# Mutations in a minibinder against a DUF1330 domain-containing protein

Target, a DUF1330 domain-containing protein from Alphaproteobacteria: MVQDTGFIDPDRANFDRFKALPRDTPIHMLNLVRFRPLAVYPAGHPLADKGLTGAQAYREYMRTIQPVLERAGGRIAWSGGFECVVTGPAEWPWDETFVMAYPDALSFLGMIKDPDYAPVVVHRQAAVADSRLVRFSPQNRTPG

Starting minibinder, 69 residues: DEELSPEEEDKLDDLFYEFIEKKYGIDEKNIVIFYAEAKEDSYIVWAWDKKERELKEIVVPKKELEEFQ

Backbone model:
């Protein structure tokens, strides 16, 4: 039997480093997400026995978190549909790849205390088998 | 004085983890403190519970925290 050891929850040491970086400068948050084949909701949740796929649960998450993201000033800076790897191992295990821009790290943290955040995050937890969430500073580079 | 500075938060984090574990029985290895705010008589702590996979909002009275030490 193969154990699933995906990275779904934040790591304490990594999150402490995130909080120690400047909170008043713009950030880009890279999201790499691999879905569960079937969503796993907590027992008793209205969706627990509906047979949703991970993809369906993730779409529910993205739909329901939209007002929270808008209040925090979050926007999609980039998103892409995977097609192929050109350099590197051929496998690309991520179902979703996108970058969220926030005005600053404090805005991202402020999303957590939004009362609509906690009820909708259950959809992400139900949907995700593995993920990466990575902070970058935005850099404006002109072509050429 | 609602928002803690990063320096203030660092000083308080170890106390918050210890308080939460002893007061509520939540093992500190299973939580991640995302954010905290100071209120007049309390701190509000938002902590991710990795075991239950949910966000917890925890009120830490300042007097209890001082007496805890």
């Amino acid at each position: 039997m193969v154990q699933d050891t995906g990275f779904i929850d934040p790591d304490r040491a990594n999150f402490d480093r995130f909080k120690a970086l400047p909170r008043d400068t713009p950030i880009h948050m890279l999201n790499l997400v691999r879905f569960r084949p079937l969503a796993v909701y907590p027992a008793g949740h209205p969706l627990a026995d509906k047979g949703l796929t991970g993809a369906q649960a993730y779409r529910e998450y993205m739909r329901t978190i939209q007002p929270v993201l808008e209040r925090a000033g979050g926007r999609i800076a980039w998103s892409g549909g995977f097609e192929c790897v050109v350099t590197g191992p051929a496998e690309w295990p991520w179902d979703e790849t996108f970058v969220m821009a926030y005005p600053d790290a404090l805005s991202f943290l402020g999303m957590i205390k939004d009362p609509d955040y906690a009820p909708v995050v259950v959809h992400r937890q139900a949907a995700v088998a593995d993920s990466r969430l990575v902070r970058f500073s935005p850099q404006n580079r002109t072509p050429g | 004085d609602e928002e803690l500075s990063p320096e203030e938060e660092d000083k308080l984090d170890d106390l918050f983890y210890e308080f939460i574990e002893k007061k509520y029985g939540i093992d500190e290895k299973n939580i991640v403190i995302f954010y905290a705010e100071a209120k007049e008589d309390s701190y509000i702590v938002w902590a991710w519970d990795k075991k239950e996979r949910e966000l917890k909002e925890i009120v830490v009275p300042k007097k209890e925290l001082e007496e805890f030490q």

The target site combines nonpolar residues, including Pro10, Phe15, Leu109 and Ile112, with charged ones, including Asp9, Arg12, Lys19, Arg23 and Lys113. The binder meets it with its first helix, three strands and nearby loops. All structures and binding changes here come from computational prediction, not measurement.

## E9T

E9T leaves predicted binding about the same, so the starting design remains the current lead. In the binder's first helix, Glu9 forms salt bridges with target Lys19 and Arg23. Thr9 instead hydrogen-bonds to Arg23, as does the backbone of binder Leu4, which may compensate.

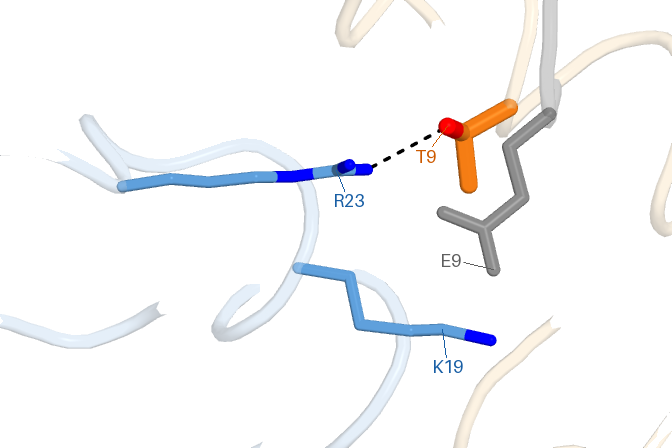
E9T with target Lys19 and Arg23, showing the old side chain in gray, the new in orange and target residues in blue. Only one of the repeated predictions is pictured each time, with dashes for its possible hydrogen bonds; only those that persist from model to model count as bonds in the text.

## F34L

F34L brings a predicted gain and becomes the current lead. On the first strand, leucine touches the same target residues as phenylalanine: Pro10, Phe15 and Ile112. Binder Trp48 gains contact with Pro10, while binder Val32 leaves Phe15. The smaller hydrophobe may let the strands settle more favorably.

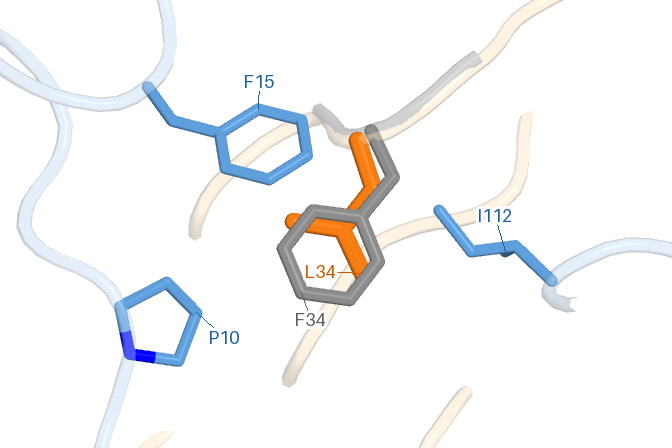
F34L with target Pro10, Phe15 and Ile112.

## Y35V

The Y35V candidate is expected to be a stronger binder and is carried forward. This first-strand position keeps target Leu109 and Lys113 but trades Leu106 for Ile112, which binder Trp46 no longer touches. Valine is compact and favors strands, and either property could help.

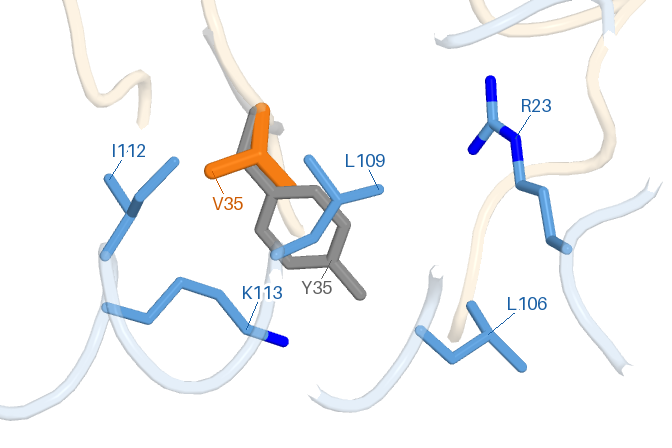
Y35V with target Arg23, Leu106, Leu109, Ile112 and Lys113.

## E3D

E3D is neutral in the prediction and is not kept. Binder Glu3, in the N-terminal loop, rests against target Leu106, whereas the shorter Asp3 finds no stable partner. That contact appears dispensable.

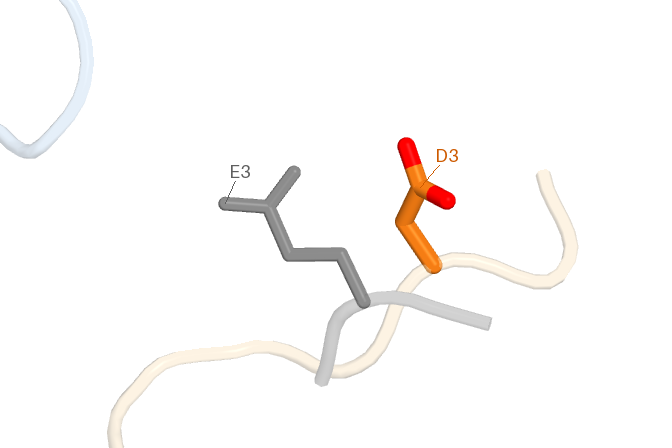
E3D, with the old binder superimposed on the new pose.

## E3V/L34D/W48Y

E3V/L34D/W48Y gives a large predicted loss and is discarded. Binder Val3 gives up target Leu106 and only grazes Lys113. Binder Asp34 places a charge against target Phe15, Leu109 and Ile112, probably at a cost in lost hydration. On the second strand, Tyr48 touches target Pro10 and Ile112 but lacks tryptophan's contacts with Asp9, Val121 and Gln125. Binder Val35 also loses packing. The mutations' individual effects cannot be separated.

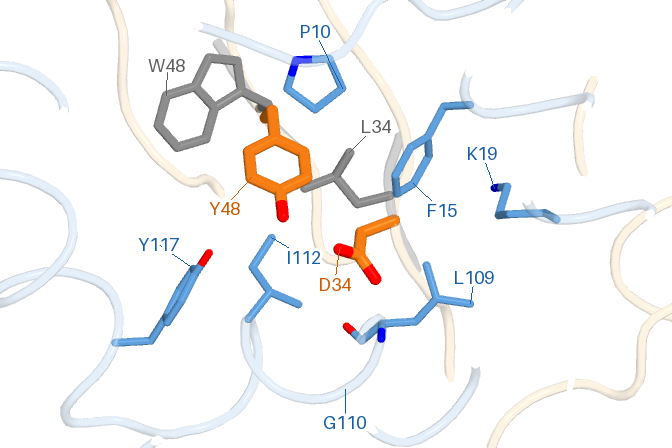
L34D/W48Y amid target residues including Pro10, Phe15, Leu109 and Ile112.

## S5T

Predicted binding holds steady with S5T, and the current lead stands. Neither serine nor threonine at this binder loop position makes lasting contact with the target.

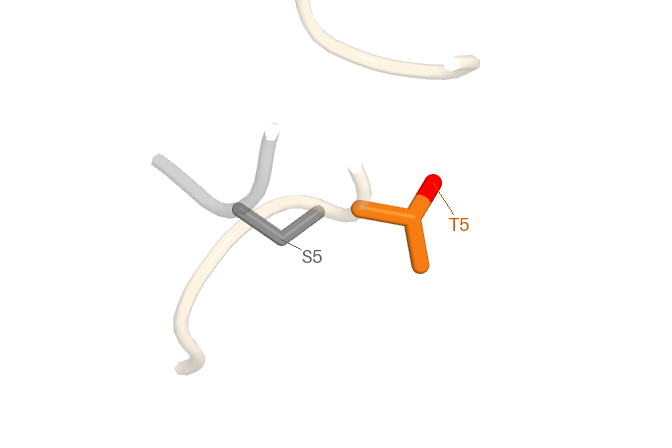
S5T, with no target residue near enough to draw.

## E3D/E9D/R53Q

E3D/E9D/R53Q yields a predicted gain, and all three mutations enter the current lead. Binder Asp3 now pairs with target Lys113. Binder Asp9 keeps the salt bridge to target Arg23 but loses Lys19, while binder Leu4 and Pro6 also engage Arg23.

On the third strand, Arg53 pairs with target Asp4 and Asp9 but lies near target Arg36. Its neutral replacement, Gln53, hydrogen-bonds to target Asp9 and Gln125, plausibly relieving repulsion. E3D alone makes little difference, so the gain presumably involves the other mutations or the combination.

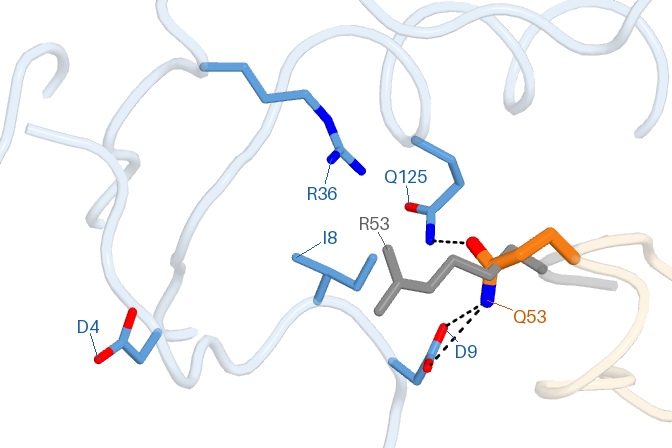
R53Q with target Asp4, Ile8, Asp9, Arg36 and Gln125.

## D9H/Y17R/K50F

D9H/Y17R/K50F is expected to be a much weaker binder and is dropped. Binder His9 exchanges the salt bridge with target Arg23 for packing against Lys19. Further along the helix, Arg17 retains tyrosine's contact with target Arg12 but brings like charges together. Loop residue Phe50, like lysine before it, touches target Asp9, now without a complementary charge. Poorer electrostatics may outweigh a new backbone hydrogen bond between binder Glu28 and target Arg12.

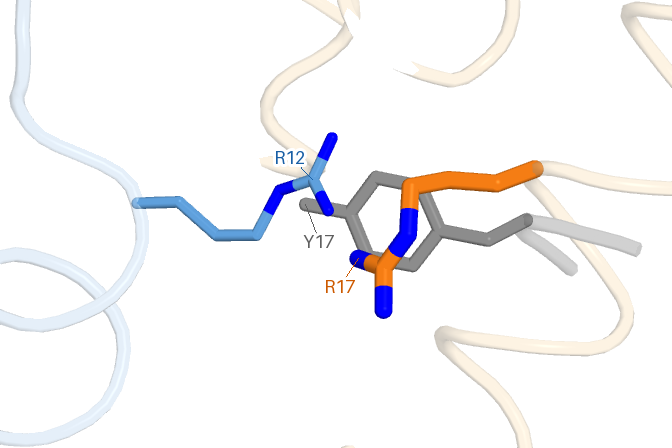
Y17R beside target Arg12.

## D13S

D13S makes no clear difference to predicted binding and is set aside. In the binder helix, Asp13 pairs with target Lys19 but sits near target Asp16, while Ser13 only brushes Arg12. Losing an attraction and a repulsion together may balance out.

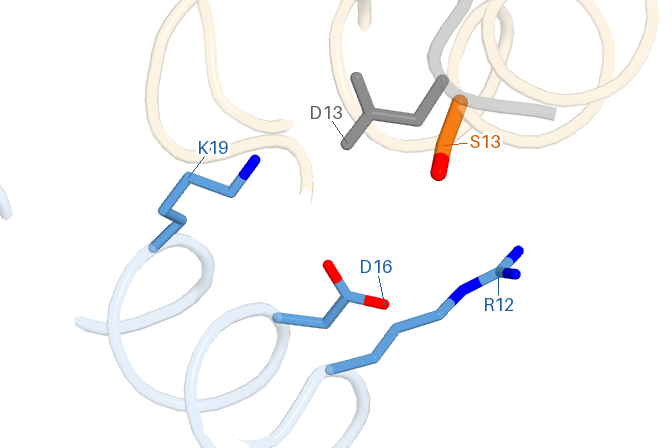
D13S with target Arg12, Asp16 and Lys19.

## W48N

W48N produces a predicted loss and is not retained. Binder Trp48 hydrogen-bonds to target Asp9 and spans Pro10, Val121 and Gln125, whereas Asn48 merely touches Asp9. Binder Gln53 shifts toward target Val40 and Pro42, and binder Ile33 loses its backbone hydrogen bond to target Lys19. The large ring seems to help position the surrounding interface.

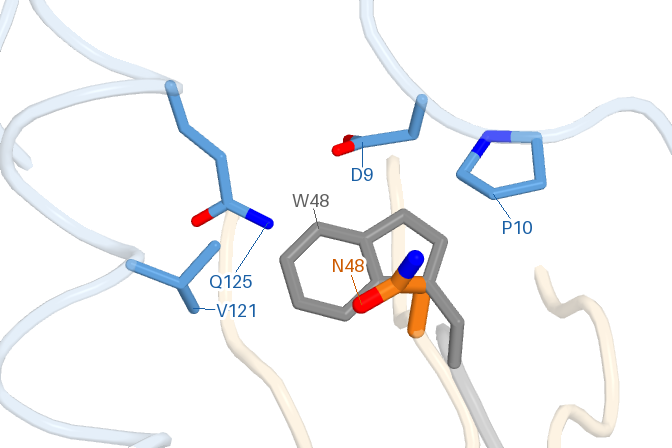
W48N with target Asp9, Pro10, Val121 and Gln125.

## D3E/V35D/A36P

A weaker binder is expected from D3E/V35D/A36P, so the current lead stays. Binder Asp35 forms salt bridges with target Arg23 and Lys113 but loses Ile112. Meanwhile, binder Glu3 releases Lys113, and binder Leu4, Pro6 and Asp9 all release Arg23, so the new pairs come at the expense of existing contacts. Binder Pro36, like alanine, has no regular target partner but may distort the first strand.

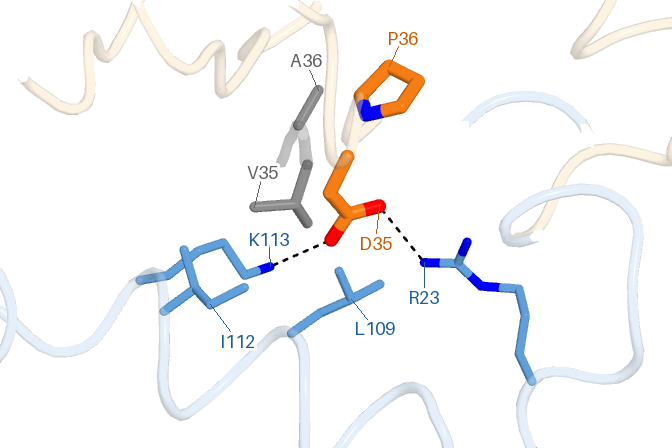
V35D/A36P with target Arg23, Leu109, Ile112 and Lys113.

## E37Q

With E37Q, predicted binding is essentially unchanged, and glutamate stays. The first-strand salt bridge from Glu37 to target Lys113 fades to a marginal contact. It may matter little because binder Asp3 also pairs with that lysine.

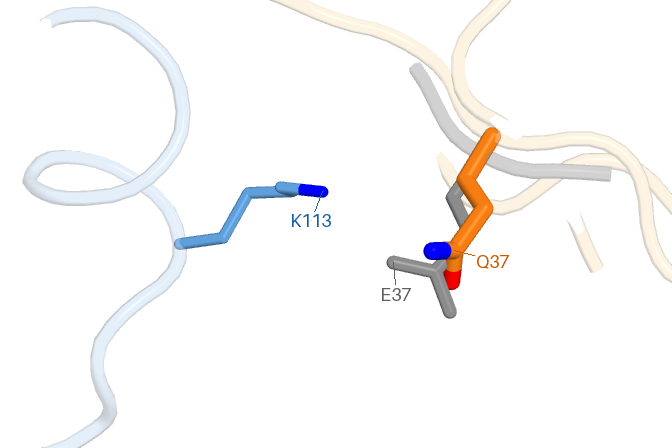
E37Q beside target Lys113.

## S5E/K50F/L55R

S5E/K50F/L55R incurs a large predicted loss and is rejected. Binder Glu5 makes no persistent contact, and Phe50 lies against target Asp9 and Pro10. On the third strand, Leu55 covers target Ile112, Tyr117 and Ala118, whereas Arg55 hydrogen-bonds to the backbone of Ile112 and Lys113. Binder Val35 also loses Ile112. Reduced hydrophobic packing is a plausible cause, although L55R is not tested alone.

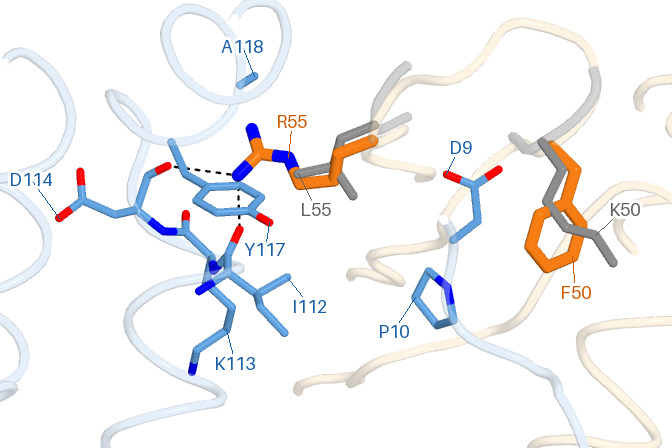
K50F/L55R amid target residues including Asp9, Pro10, Ile112, Lys113, Tyr117 and Ala118.

## I33S

The I33S candidate is expected to be a far weaker binder and is not kept. Binder Ile33 hydrogen-bonds to target Lys19 through its backbone, as serine could, yet the candidate cannot be placed reliably on the target. The contacts do not explain this, though isoleucine may stabilize the first strand.

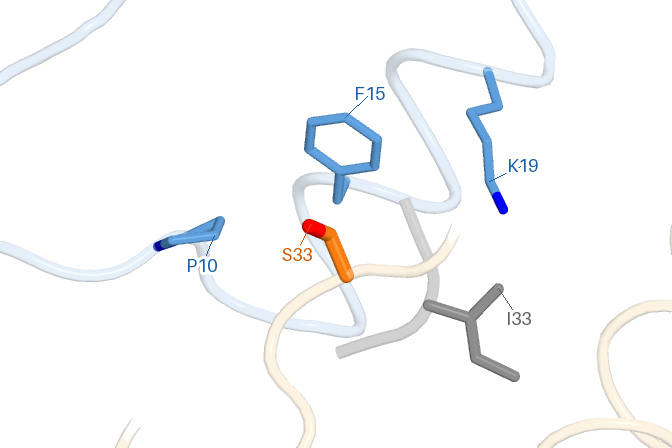
I33S overlaid on the earlier pose, with target Pro10, Phe15 and Lys19.

## L34M

L34M roughly matches the current lead in predicted binding and does not replace it. Binder Met34 preserves contact with target Pro10, Phe15 and Ile112, suggesting that this patch accepts either medium-sized hydrophobe.

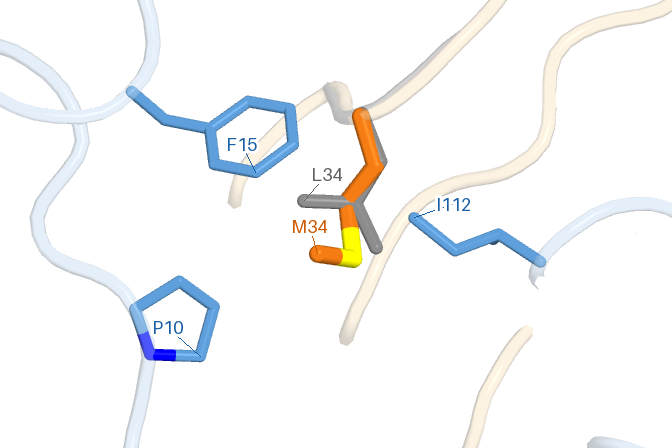
L34M with target Pro10, Phe15 and Ile112.

## V35F

V35F causes a large predicted loss, so valine stays. Binder Phe35 keeps target Ile112 and Lys113 but loses Leu109, and binder Leu55 separates from target Tyr117 and Ala118. Together with Y35V, this suggests that aromatic rings fit poorly here.

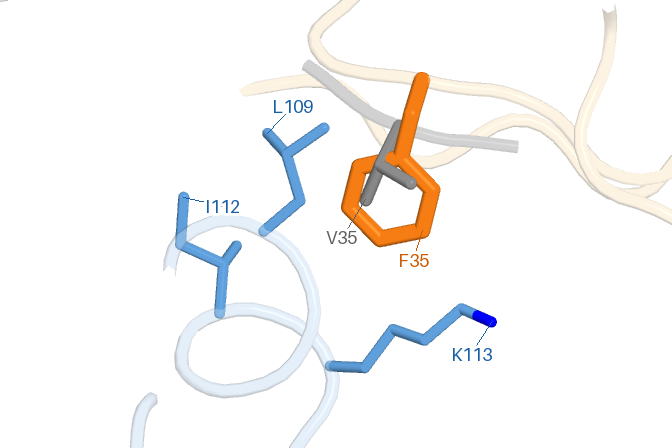
V35F with target Leu109, Ile112 and Lys113.

## The E3D/E9D/F34L/Y35V/R53Q design

The best design overall has a confidently modelled interface and is expected to be a much stronger binder than the start.

Final sequence: DEDLSPEEDDKLDDLFYEFIEKKYGIDEKNIVILVAEAKEDSYIVWAWDKKEQELKEIVVPKKELEEFQ

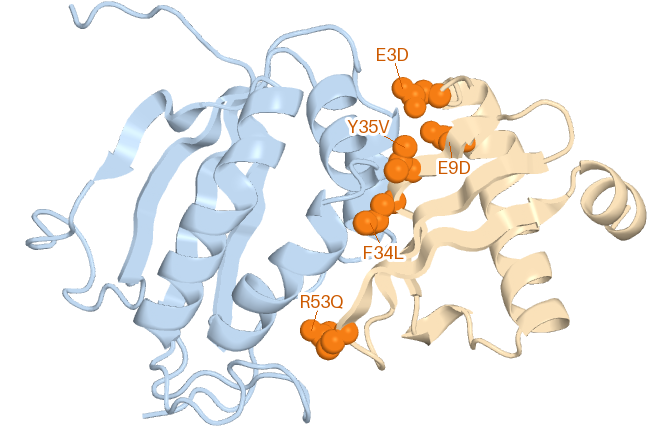
The final complex, with the target pale blue, the binder pale orange and the mutated side chains as orange spheres.

The predictions favor a hydrophobic strand surface with carefully sized side chains. Leucine or methionine at binder position 34 suits target Pro10, Phe15 and Ile112, while valine at 35 suits Leu109 and Ile112. Binder Trp48 reaches target Val121 and Gln125, and Ile33 is worth preserving. Binder Leu55, against target Tyr117 and Ala118, has less direct support.

Around this center, the favored combination places aspartates at binder positions 3 and 9, facing target Lys113 and Arg23, with neutral glutamine at 53. Binder positions 5, 13 and 37 tolerate the polar replacements tried. The predictions disfavor aromatics at 35, serine at 33 and asparagine at 48. Combined mutations also caution against charges at 34, 35 or 55, proline at 36, phenylalanine at 50, and a positive charge facing target Arg12.